The target is a Clp R domain-containing protein from Mycolicibacterium.

Target sequence: MIAGAPIPEGDLSAARTAQALASLNKPAKQALSAAHSAAYRYGSDFLGSAHLLVGLLADPAHPVTAALDERDSGSLVVTQLYESRYGAQTRTPPRIIHLPYSIHARAIVINAACHARAQATSVRRVHLWWATTRATGSIAARLLAELGQLEFLRDQLLPVVGAPASPTAPS

Starting minibinder sequence: MSEKAYKVFKELYEESQKLPPEKREFGERIFEKYLKNGGKVSERAVKFVKLIIKELPKMGRDELIEAENSIDELLKESKN

Every structure and binding outcome described here comes from computation, and none has been measured.

Incorporating K47D and K58E is predicted to reduce affinity sharply. Both lysines lie on binder helix 3, where K47 has no steady contact and K58 only grazes the target's F46. The variant has no reliable modelled pose. Such sparse contacts do not explain the loss, though reversing both charges may upset the helix or its electrostatic match to the target. The starting design remains the incumbent, the best so far.

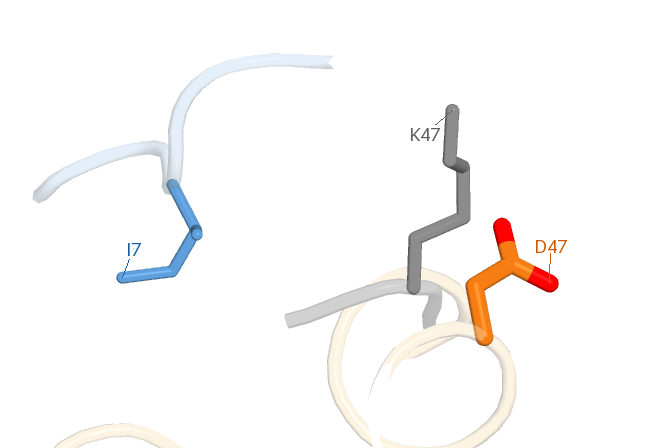
K47D near the target's I7, with the old side chain gray, the new one orange and target residues blue. These views use one predicted model apiece and draw its polar contacts as dashes; only those that persist from model to model count as bonds in the text.

With G60M and E63Y, predicted affinity falls steeply. Binder G60, in the loop before helix 4, brushes the target's F46, while binder E63 packs against F46 and S102 and hydrogen-bonds to the backbone of target I103. No convincing complex forms after the change. Larger side chains may crowd this patch, or the loop may need glycine's flexibility.

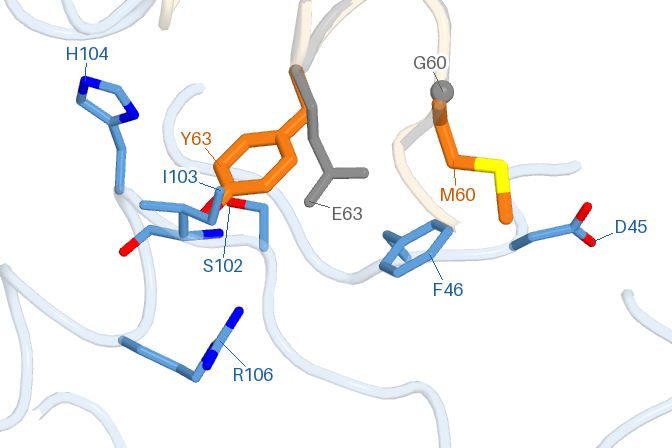
G60M and E63Y overlaid on the incumbent's pose, near target F46, S102 and I103.

With I52M and E66N in place, the binder is expected to bind far more weakly. Binder I52 is at the fringe of target I103. Binder E66, on helix 4, is much more involved: it hydrogen-bonds to the target's S49 and I139 backbone and lies against H104, S138 and I139. The variant cannot be placed with confidence. Asparagine, shorter and uncharged, may fail to reach these partners, although I52M could contribute.

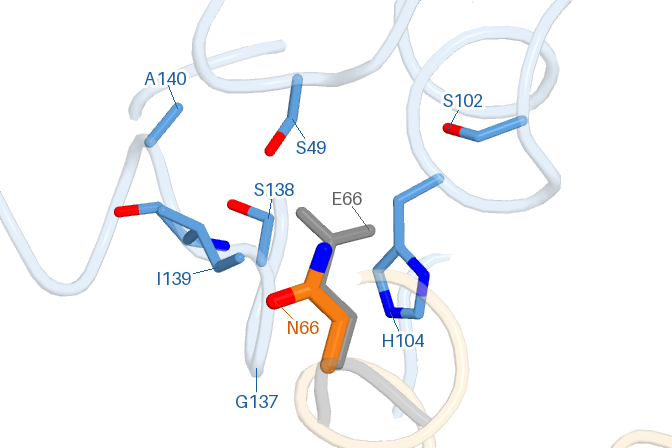
E66N overlaid on the incumbent's pose, among target S49, H104, S138 and I139.

Introducing E63D and E66L lowers modelled affinity greatly, and no dependable pose remains. Aspartate keeps the charge at binder position 63 but shortens its reach toward the target's I103 backbone. Leucine at 66 has no side-chain atom that can accept a hydrogen bond from target S49. Either could account for the loss.

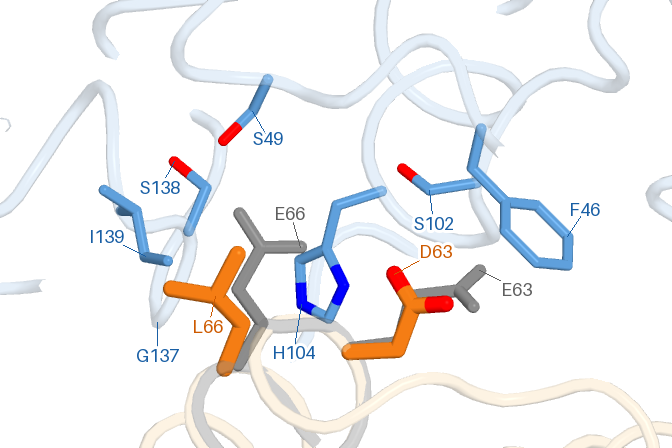
E63D and E66L overlaid on the incumbent's pose, near target F46, S49, S102 and H104.

Given D62F and E66V, affinity will probably drop a long way, according to the prediction. Binder D62, on helix 4, hydrogen-bonds to the target's Y82 and rests against I139. Phenylalanine cannot make that bond, and valine cannot replace the polar contacts of binder E66. The binding mode becomes uncertain, suggesting that nonpolar surface alone is a poor substitute here.

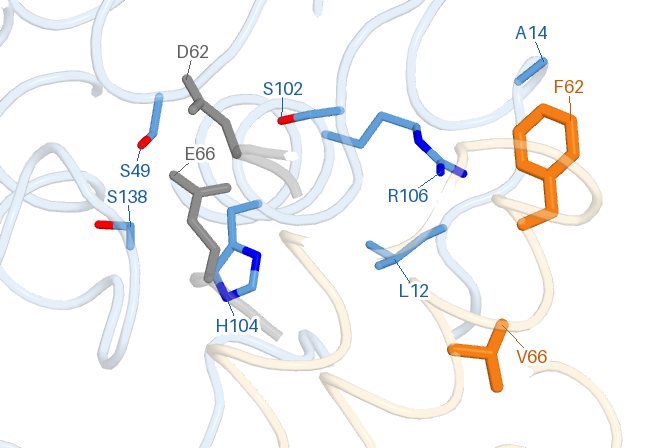
D62F and E66V overlaid on the incumbent's pose, with target L12, S49, H104 and S138 among the residues drawn.

Carrying K47L and D62N, the binder is predicted to bind better. Binder N62 keeps the hydrogen bond to target Y82 and the contact with I139, and adds packing against Y86, so the bond evidently does not need a charge. Binder L47, like the lysine before it, has no steady contact, though leucine may help the fold. The credit cannot be divided, and both mutations pass into the new incumbent.

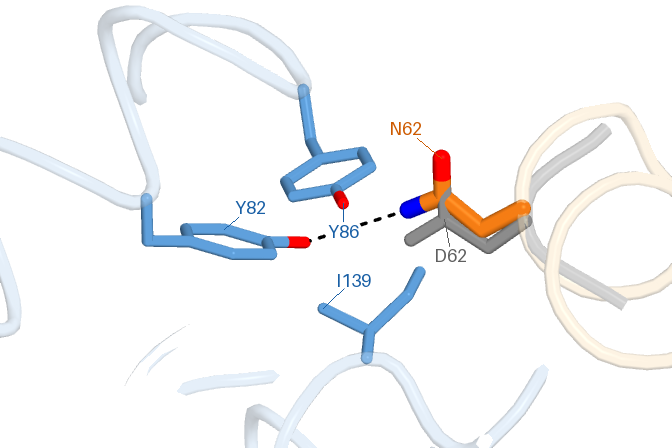
D62N beside target Y82, Y86 and I139.

Incorporating N62E and E73I is predicted to reduce affinity substantially, although the complex still forms. Binder E62 retains the hydrogen bond to target Y82 and packs on that ring instead of Y86. Farther along helix 4, I73 touches target T136 as the glutamate did. Elsewhere, binder N69 loses its packing against target R142, while binder M59 and E63 gain contacts with target I103 and binder E66 gains a hydrogen bond to target H104. These mixed shifts do not clearly explain the drop, though removing an acid near R142 may matter. The incumbent stands.

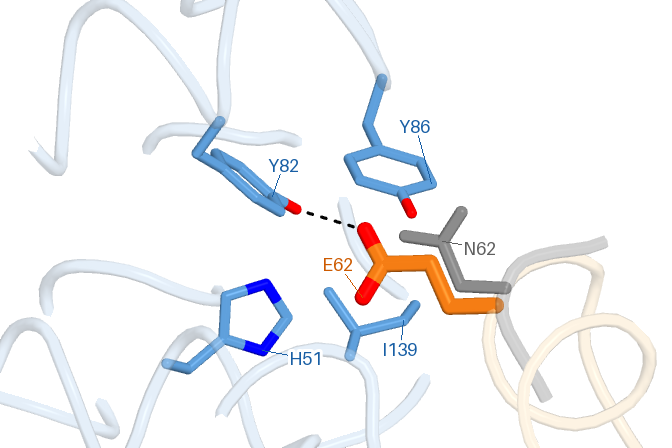
N62E with target H51, Y82, Y86 and I139.

With E63L and E66D, computed affinity decreases heavily and the pose becomes unreliable. Leucine could in principle cover the target's F46, as binder E63 does, but it offers no polar group. Aspartate preserves the charge at 66 while falling one carbon short. If that mutation is responsible, reach toward target S49 and I139 matters as well as charge.

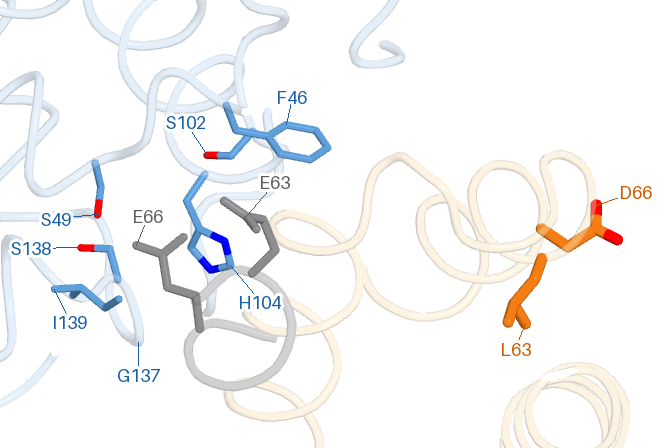
E63L and E66D overlaid on the incumbent's pose, near target F46, S49, H104 and I139.

With F48I and A67Y in place, the model expects much poorer binding. Binder F48, on helix 3, packs against the target's I7 and H104, and binder A67, on helix 4, just reaches the same histidine. The variant finds no settled position on the target. It may miss the flat aromatic face at 48, lack room for tyrosine at 67, or both.

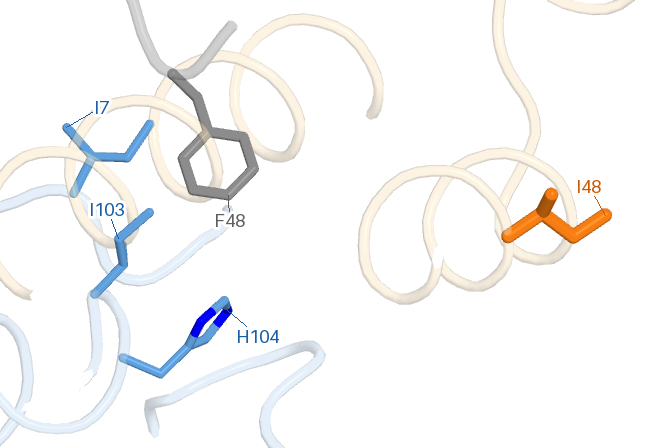
F48I overlaid on the incumbent's pose, near target I7, I103 and H104.

Introducing E66Q and N69S cuts predicted affinity severely, leaving no trustworthy pose. Binder N69 hydrogen-bonds to the backbone of target G137 and packs against G137 and R142, a span that serine may be too short to cover. Glutamine keeps the length of binder E66 but swaps a charged oxygen for an amide donor, which may suit the target's S49 and I139 backbone less well.

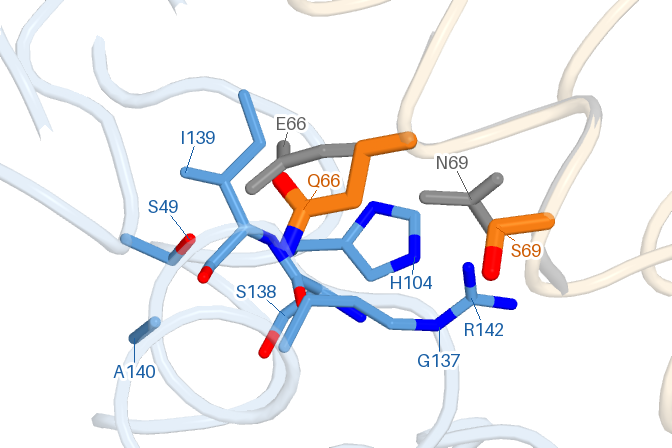
E66Q and N69S overlaid on the incumbent's pose, near target S49, G137, I139 and R142.

Given N62E and K76L, predicted affinity increases. Binder E62 again hydrogen-bonds to target Y82 and packs against Y82 and I139. Position 76, on binder helix 4, has no lasting target contact as lysine or leucine. Nearby, binder E73 gains hydrogen bonds to target T136 and the G137 backbone, while binder S70 loses its bond to the T136 backbone. Because N62E appears both here and in a much weaker variant, the difference points to its companions, E73I there and K76L here. This variant becomes the incumbent, with L47, E62 and L76.

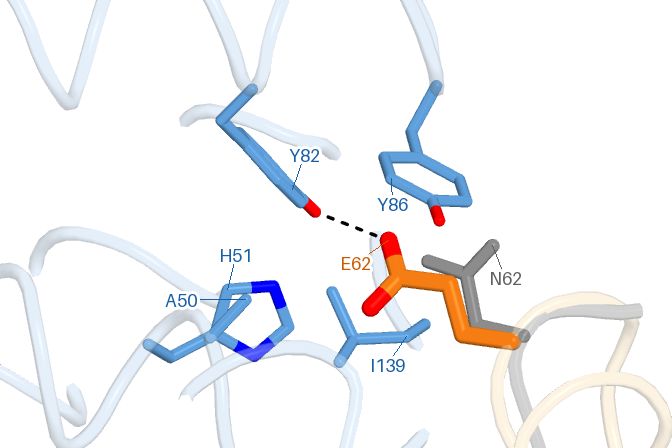
N62E near target A50, H51, Y82, Y86 and I139.

Carrying E62W and E66Y, the binder is computed to bind far worse. Large aromatic rings replace the binder glutamates that hydrogen-bond to target Y82 and S49, and no credible pose results. Both rings bear a polar group, but their bulk probably prevents helix 4 from seating against target I139.

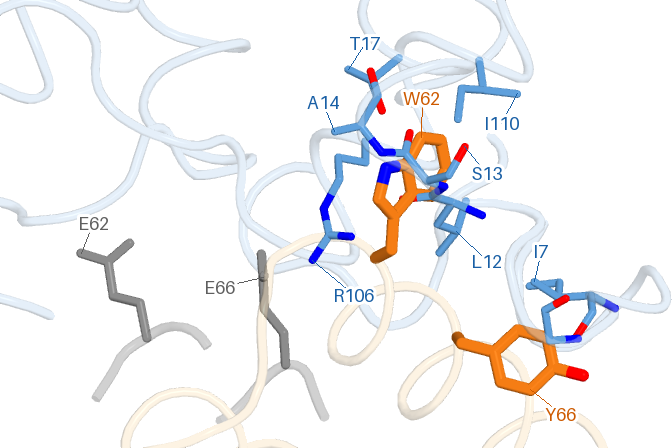
E62W and E66Y overlaid on the incumbent's pose, with target I7, L12, R106 and I110 among the residues drawn.

Incorporating E55H and E62R is predicted to weaken binding greatly. Binder E55, on helix 3, packs against target I103 and forms a salt bridge with R106, which histidine cannot reproduce. Arginine at 62 puts a long, positive hydrogen-bond donor where an acceptor faced target Y82. The pose is no longer well defined, and either change may be the cause.

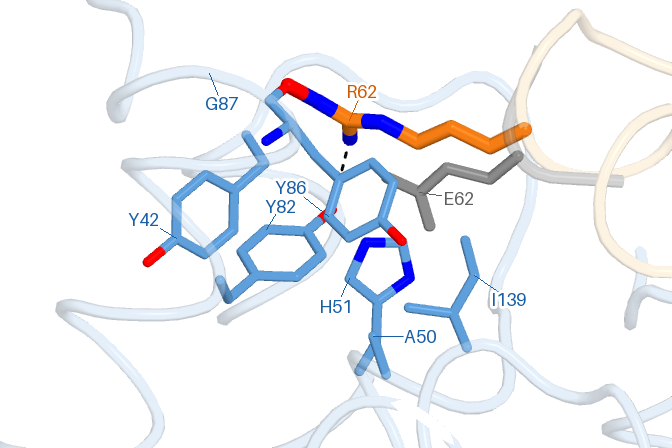
E62R with target H51, Y82, Y86 and I139.

With A67V and E73L, modelled affinity falls a great deal, though the binder stays docked. Binder V67 only skims target I103 and H104. Binder L73 still packs against target T136 but gives up the hydrogen bonds to T136 and the G137 backbone and the salt bridge with R142. A new bond from binder E63 to the target's I103 backbone does not compensate. Together with the E73I variant, this suggests that position 73 needs a polar, acidic tip, although neither mutation is tested alone.

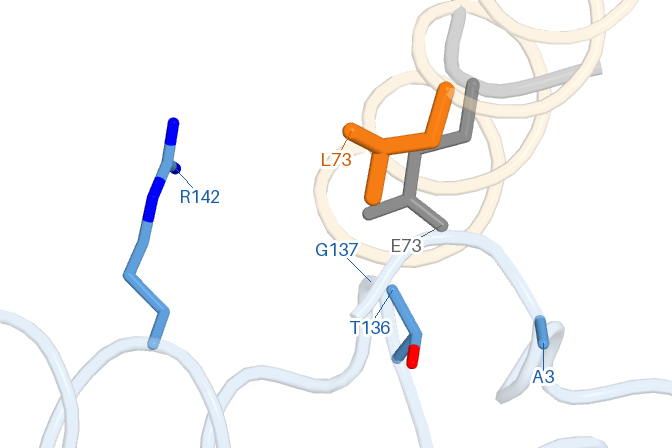
E73L beside target T136, G137 and R142.

With I52V and E62D in place, the binder is expected to bind better. Valine withdraws binder position 52 from its marginal contact with target I103. Binder D62 keeps the glutamate's hydrogen bond to target Y82 and its packing against Y82 and I139. The contacts change too little to explain the gain, although a subtly better fit is possible. Both mutations enter the incumbent, returning position 62 to its starting residue.

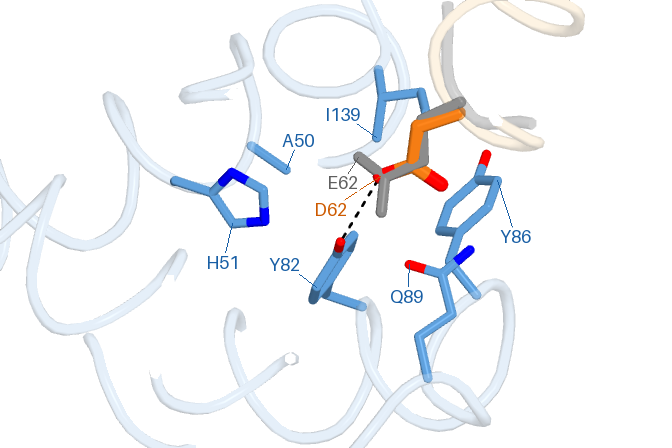
E62D near target H51, Y82, Y86 and I139.

Introducing F48Q and L51D brings a large predicted loss of affinity. In the incumbent, binder F48 packs against target H104 and binder L51 against target I103. With polar side chains at both helix 3 positions, no confident placement emerges. Burying aspartate against isoleucine would be costly, and glutamine offers the histidine less surface than phenylalanine does. The incumbent is retained.

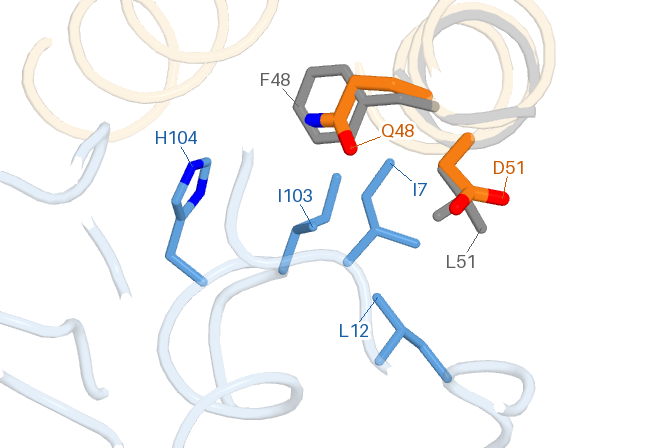
F48Q and L51D overlaid on the incumbent's pose, near target I7, L12, I103 and H104.

The best design overall carries K47L, I52V and K76L. Its modelled interface is confident, and it is predicted to bind far better than the start. None of the three new residues contacts the target steadily, so they may act indirectly, through the binder's fold or seating.

Final sequence: MSEKAYKVFKELYEESQKLPPEKREFGERIFEKYLKNGGKVSERAVLFVKLVIKELPKMGRDELIEAENSIDELLLESKN

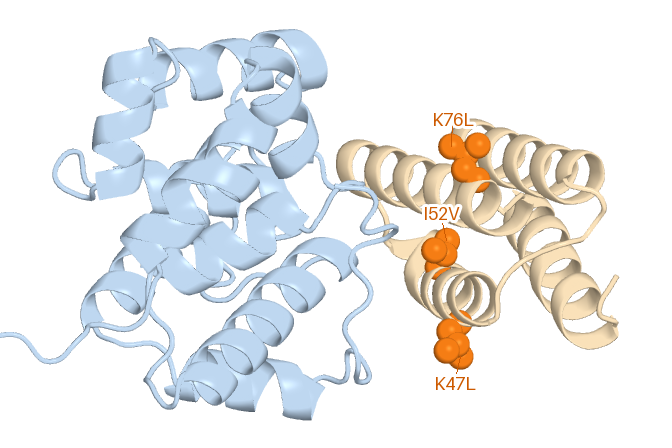
The final complex, with the target pale blue, the binder pale orange and side chains that differ from the start shown as orange spheres.

The predictions favor a largely polar face on binder helix 4. At its center is glutamate 66, bonding to target S49 and the I139 backbone; every variant that replaces it loses its pose, though always alongside another mutation. Position 62 suits a modest hydrogen-bond acceptor facing target Y82, with aspartate, asparagine and glutamate all accommodated. Glutamate 63 covers target F46 and S102, while asparagine 69 and glutamate 73 engage the target's T136, G137 and R142 region. Binder R61 and I65 at target Y86, S70 at target H104 and L74 at target A5 also contribute contacts, but are never varied.

On helix 3, the predictions favor aromatic F48 against target H104, hydrophobic L51 against target I103 and acidic E55 opposite target R106. With the caution that all mutations come in pairs, they argue against bulky residues at binder positions 62, 63, 66 and 67, nonpolar replacements at 66 or 73, polar ones at 48 and 51, and acids at both 47 and 58. The predicted gains come from keeping the polar contacts intact while making conservative changes at 62 and adjusting residues outside the main contact surface.